# Designing a nanobody against an archaeal DUF5611 protein

The target was a DUF5611 domain-containing protein from Archaea: MNSFEIKRGHGKSLENGGLKSLMEDEFGEINVDGNLFSGSFKGITTIKVEFMSITEIQVETETEPGASPEDTLAAHQAYNRFMENATSFTSKERTKRAKAKAKREAKAAAEKELQS

The starting nanobody, numbered sequentially and not by an antibody scheme, was: AVQLQASGGGFVQPGGSLRLSCAASGFTFSDYTMGWFRQAPGKEREFVSAISAPGGFPYYADSVKGRFTISRDNSKNTVYLQMNSLRAEDTATYYCAASEEDIALKEGDYDYWGQGTQVTVSS

Nothing here was measured in a laboratory; every structure and every change in binding was a model's prediction.

Trial 1. The first replacement was S52Q, in the binder's CDR2, and it was predicted to impair binding. The original serine only grazed the target's H76. With glutamine there, the model could not place the nanobody with confidence, so we have no new contacts to examine. Perhaps the longer polar side chain found no suitable partner in that space. The starting sequence remained the working design.

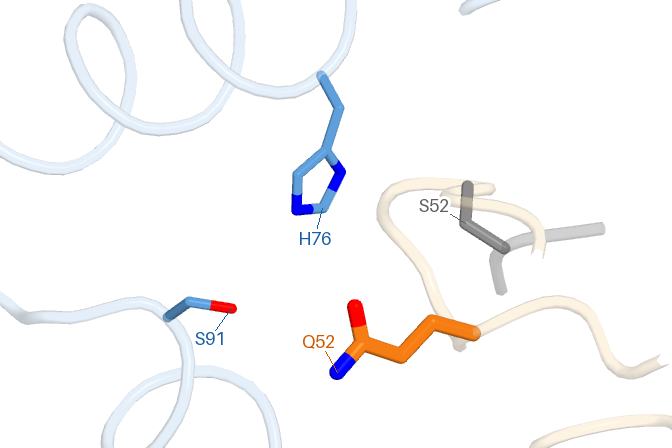
S52Q is shown near the target's H76 and S91, with the old side chain in gray, the new one in orange and the target's residues in blue. Dashes in these pictures mark polar contacts in a single prediction; only those that persist from model to model count as bonds in the text.

Trial 2. A little further along CDR2 came G55S, and computed binding went up. The glycine had made a backbone hydrogen bond to T61, on a strand of the target. Serine kept that bond, added one to the target's H76 and rested against its Y79. Elsewhere, the binder's D102 gained a hydrogen bond to the target's S91. A small hydroxyl side chain apparently reached new partners without disturbing the backbone, and S55 was carried forward.

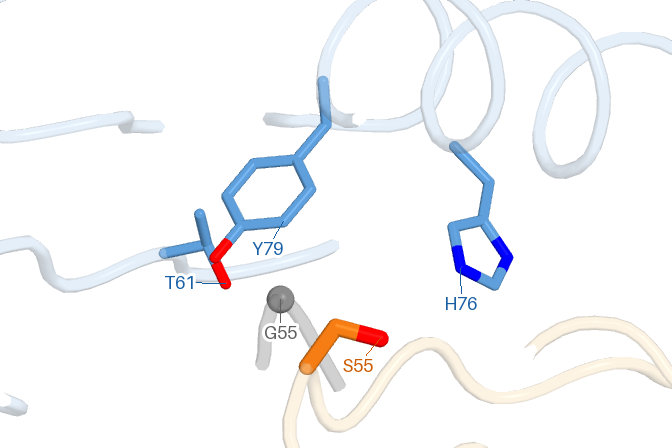
G55S is shown with the target's T61, H76 and Y79.

Trial 3. With F57V, also in CDR2, the nanobody was predicted to bind far worse. Consider where the phenylalanine had been sitting: against the target's I44 and T63, and along a helix at T72, A75, H76 and Y79. The valine variant gave no reliable arrangement of the complex. A short, branched side chain probably could not span the surface that the ring had covered, and the working design kept F57.

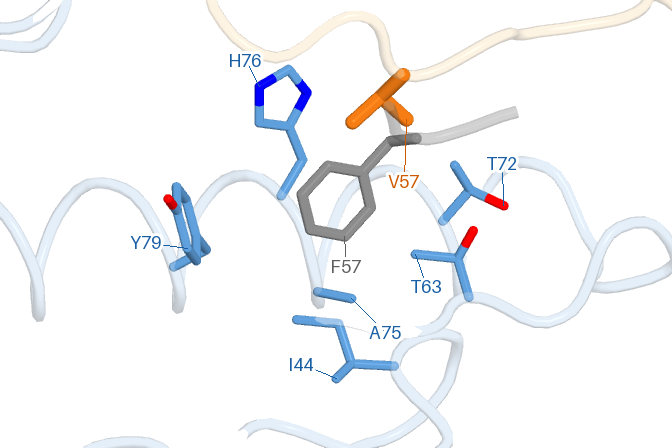
F57V is shown among the target's I44, T63, T72, A75, H76 and Y79.

Trial 4. Two CDR2 prolines were replaced together, P54L and P58M, for a predicted gain. P54 had hardly reached the target's N2 and T95, whereas leucine settled against its F4, T95 and A98. M58 lay against the target's T63, as the proline had. Meanwhile the binder's F57 lost contact with the target's T63 and T72, and its D102 lost the bond to the target's S91. The new nonpolar packing at position 54 is a tempting explanation, but neither replacement was tested alone. Both entered the working design.

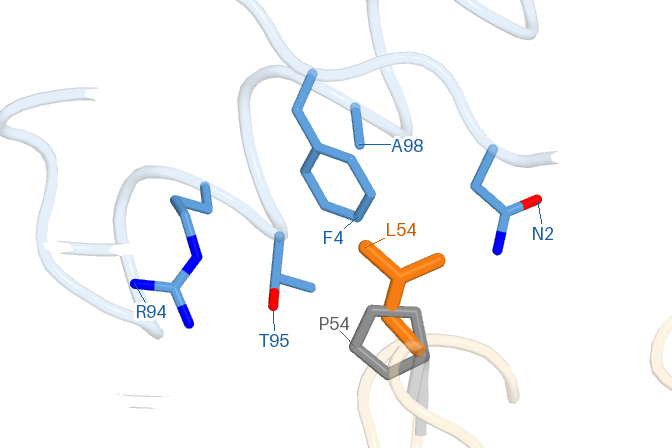
P54L is shown with the target's N2, F4, R94, T95 and A98.

Trial 5. The pair S52I and M58L, again in CDR2, was predicted to improve binding. Isoleucine packed against the target's H76, which serine had only brushed. Leucine kept the contact with the target's T63 and added a backbone hydrogen bond to it. The binder's D102 recovered its bond to the target's S91, although its D31 lost a salt bridge to the target's K99 and its S55 lost the bond to H76. A compact nonpolar group may have suited position 52 better than glutamine had, but the credit belongs to the pair, and both were kept.

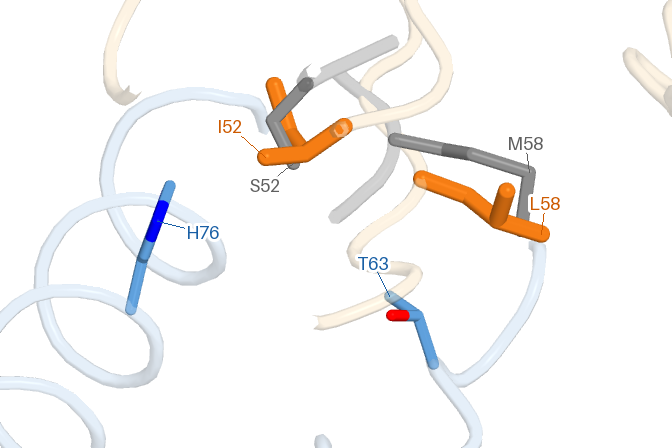
M58L and S52I are shown with the target's T63 and H76.

Trial 6. Over in CDR1, D31T was expected to help binding. The aspartate, by now without its salt bridge, had simply leaned on the target's K99. Threonine touched both K99 and the neighbouring A98. Its methyl group plausibly suited the alanine and the hydrocarbon stem of the lysine better than an unpaired carboxylate did, since a charge is costly to shield from water. T31 joined the working design.

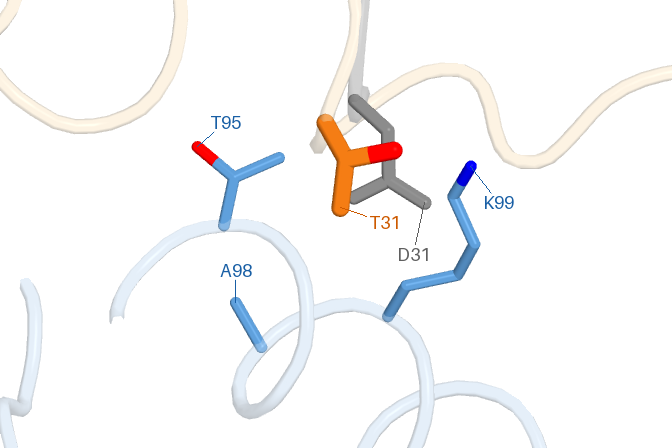
D31T is shown beside the target's T95, A98 and K99.

Trial 7. Back in CDR2, G56L left computed binding about the same. Glycine had made only glancing contact with the target's T61, and leucine did no more than skim T61 and N2. The added hydrocarbon seemed to find no surface to bury itself against. The working design retained G56.

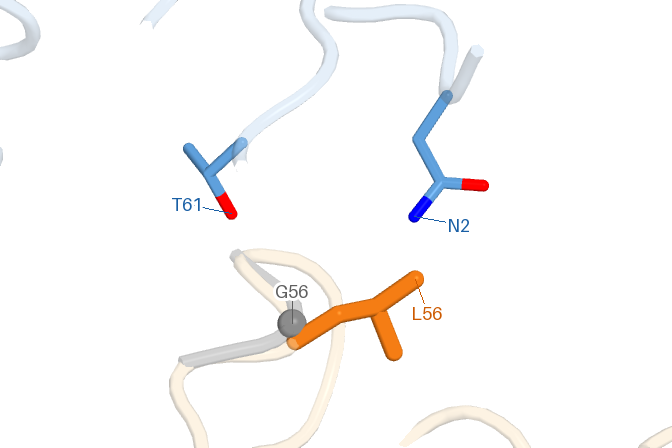
G56L is shown with the target's N2 and T61.

Trial 8. The CDR2 replacements I52Y and S55L together brought a large predicted loss. Tyrosine still lay against the target's H76. Leucine touched the target's N2, F4 and Y79, but the backbone hydrogen bond to its T61 passed from binder position 55 to G56. The binder's L54 also lost the target's T95, while its Y59 stopped packing against H76 and its D102 stopped bonding to that histidine. The extra bulk may have shifted the loop out of register, though we cannot say which replacement was responsible. Neither was kept.

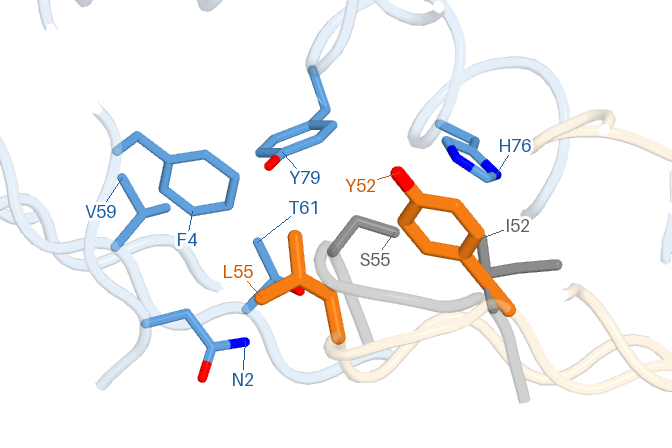
S55L and I52Y are shown with the target's N2, F4, V59, T61, H76 and Y79.

Trial 9. When L58W in CDR2 was combined with I103V in CDR3, computed binding went down sharply. L58 had both packed against the target's T63 and made a backbone hydrogen bond to it; tryptophan merely grazed the target's E62, T63 and T72. At position 103, valine preserved the contact with the target's L73 and added H76. The contacts point toward a bulky ring loosening the hold on the strand, but the two effects were not separated. L58 and I103 stayed.

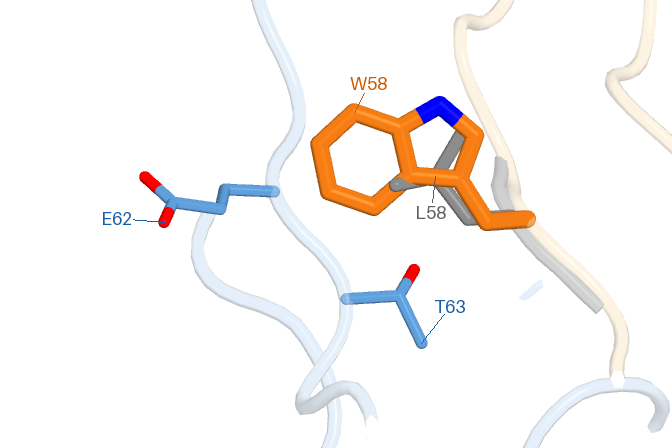
L58W is shown with the target's E62 and T63.

Trial 10. The CDR2 replacement Y59S was predicted to impair binding severely. The tyrosine had stretched along the target's helix, over P69, T72, L73 and H76, with a hydrogen bond to H76. Serine reached only T72, and the binder's I52 lost H76 as well. New contacts did appear, from the binder's F47 to the target's P69 and from its I52 and L58 to T72. They apparently could not make up for the ring and its well-placed hydroxyl, and Y59 remained.

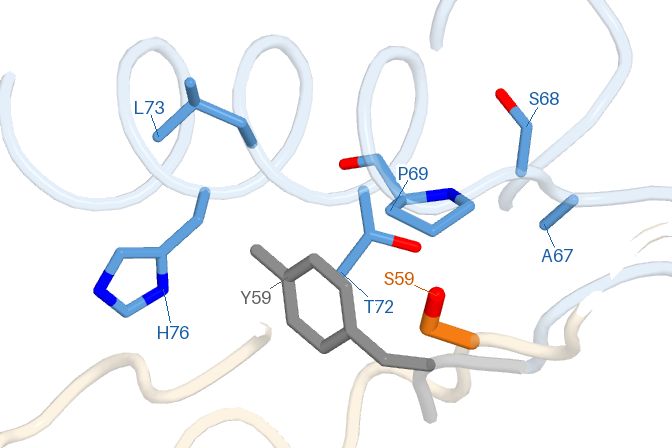
Y59S is shown with the target's A67, S68, P69, T72, L73 and H76.

Trial 11. In CDR3, D102L was expected to hurt binding badly. The aspartate had formed hydrogen bonds with the target's H76, N80 and S91. Leucine lay against the target's S91 and T95, but its side chain had no way to make those bonds. Packing also shifted around the binder's L54, F57 and Y59. The likely lesson is that hydrocarbon contact was a poor substitute for hydrogen bonding at this polar patch. The replacement was dropped.

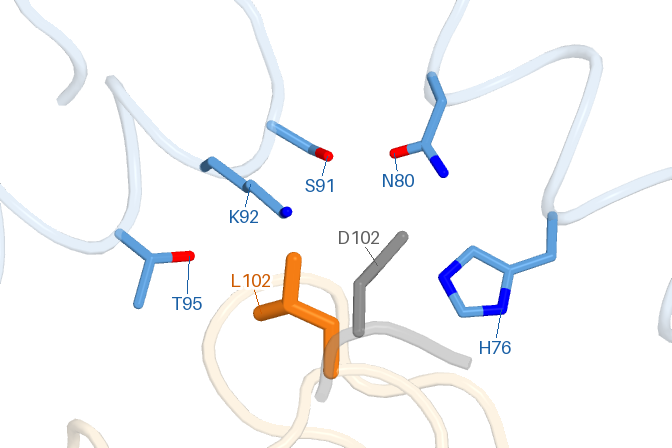
D102L is shown with the target's H76, N80, S91, K92 and T95.

Trial 12. The nanobody carrying F57W in CDR2 was predicted to bind far worse. Tryptophan kept the phenylalanine's contacts with the target's T45, T61, A75, H76 and Y79 and even added T63, so the local contacts do not explain the result. Elsewhere, the binder's L54 lost the target's F4, and its D102 lost the bond to S91. The larger ring may have nudged the rest of the interface out of place. Taken with the valine result, this suggested a site closely fitted to phenylalanine, which stayed.

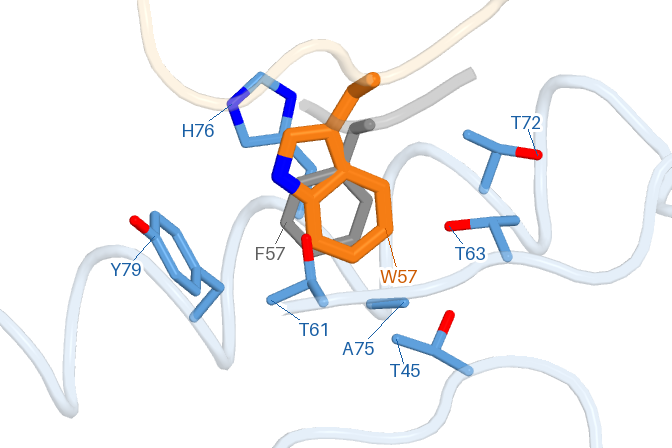
F57W is shown among the target's T45, T61, T63, T72, A75, H76 and Y79.

Trial 13. D102K reversed a charge in CDR3, and computed binding went down. Where aspartate had bonded to the target's H76, N80 and S91, lysine made no lasting contact with the target. As with leucine, the missing hydrogen bonds were the probable cause. The predicted loss was smaller this time, possibly because lysine could turn comfortably toward water. The working design kept D102.

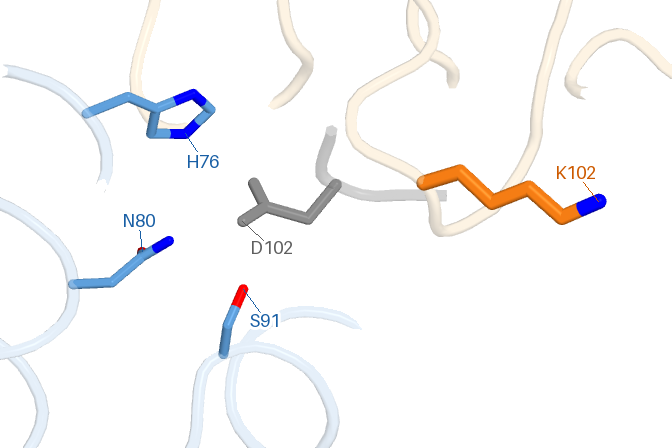
D102K is shown with the target's H76, N80 and S91.

Trial 14. Y59Q, in CDR2, gave a large predicted loss. Like serine, glutamine touched only the target's T72, giving up P69, L73 and H76, and the binder's I52 again came away from H76. The binder's F57 shifted its contacts, and its framework residue K65 gained a hydrogen bond to the backbone of the target's A67. Even so, a flexible polar chain seemed unable to stand in for a broad ring on this helix, and the tyrosine was retained.

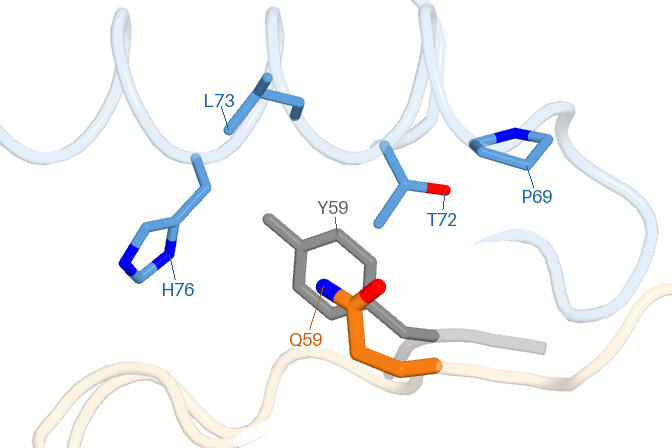
Y59Q is shown with the target's P69, T72, L73 and H76.

Trial 15. Together, F57S and Y59R in CDR2 were predicted to impair binding greatly. Between them, the original rings had covered the target's strand residues T45 and T61 and its helical face from P69 to Y79. Without them, the model found no dependable placement for the nanobody. That agreed with the earlier single replacements, although it did not isolate the effect of either serine or arginine. Both were discarded.

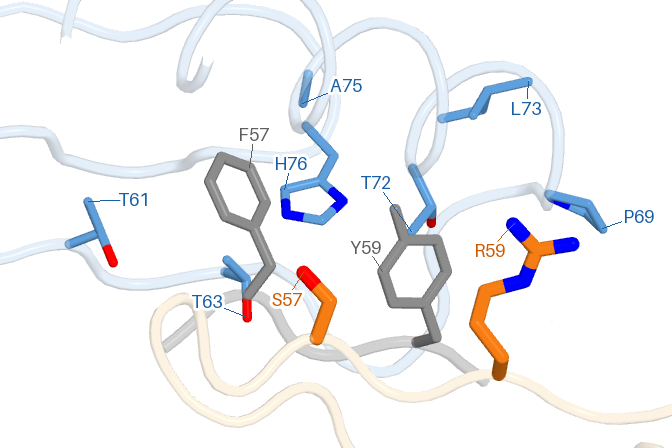
F57S and Y59R are shown with the target's T61, T63, P69, T72, L73, A75 and H76.

Trial 16. F57S was then paired with Y59L, and computed binding fell steeply. The modelled complex was again too uncertain for contacts to be read. Keeping position 59 hydrophobic was not enough with serine at 57, presumably because so much of the ring surface facing the helix had gone. The working design was left unchanged.

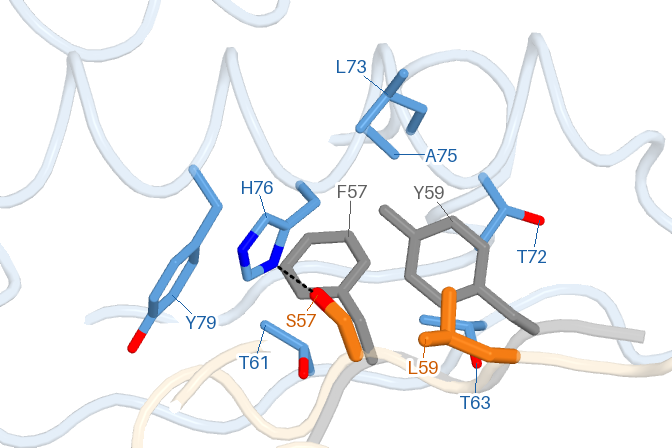
F57S and Y59L are shown with the target's T61, T63, T72, L73, A75, H76 and Y79.

The best design overall was therefore the one reached in trial 6, carrying D31T, S52I, P54L, G55S and P58L relative to the start. It was predicted to bind far better than the starting nanobody, and its interface was modelled with confidence.

Its sequence was: AVQLQASGGGFVQPGGSLRLSCAASGFTFSTYTMGWFRQAPGKEREFVSAIIALSGFLYYADSVKGRFTISRDNSKNTVYLQMNSLRAEDTATYYCAASEEDIALKEGDYDYWGQGTQVTVSS

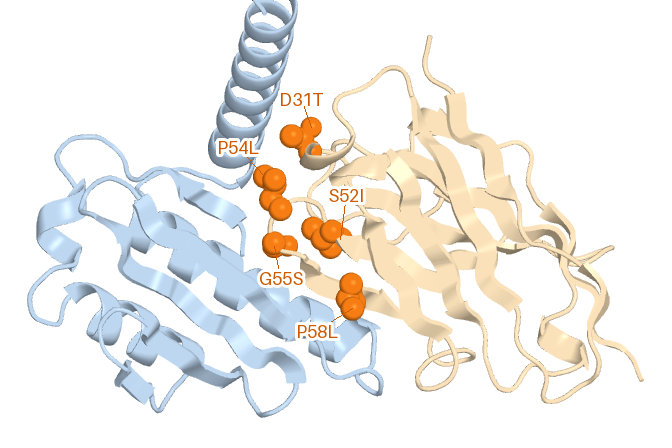
The whole final complex is shown with the target in pale blue, the binder in pale orange and the side chains that differ from the start as orange spheres.

So what did this target want from a binder? The predictions favored an interface carried mainly by CDR2, with phenylalanine at 57 bridging the target's strands and helix, and tyrosine at 59 lying along that helix and bonding to H76. From CDR3, they favored aspartate at 102, hydrogen bonded to the target's H76, N80 and S91.

Around that core, they favored a small serine at 55 and a leucine at 58, with backbone hydrogen bonds to the target's T61 and T63 respectively. Moderately sized side chains filled in the rest: isoleucine at 52 against the target's H76, leucine at 54 against its F4, T95 and A98, and threonine at 31 against its A98 and K99. Remember that the residues at 52, 54 and 58 arrived in paired replacements, so their individual contributions remained uncertain.

The predictions argued against shrinking or enlarging the binder's F57, trading its Y59 for a nonaromatic residue, putting leucine or lysine at 102, or putting glutamine at 52. Extra bulk brought no computed benefit at 56, and it accompanied large predicted losses in the pairs I52Y with S55L and L58W with I103V. What they favored was modest added packing that left the two rings, the aspartate and the backbone bonds to the target's strand in place.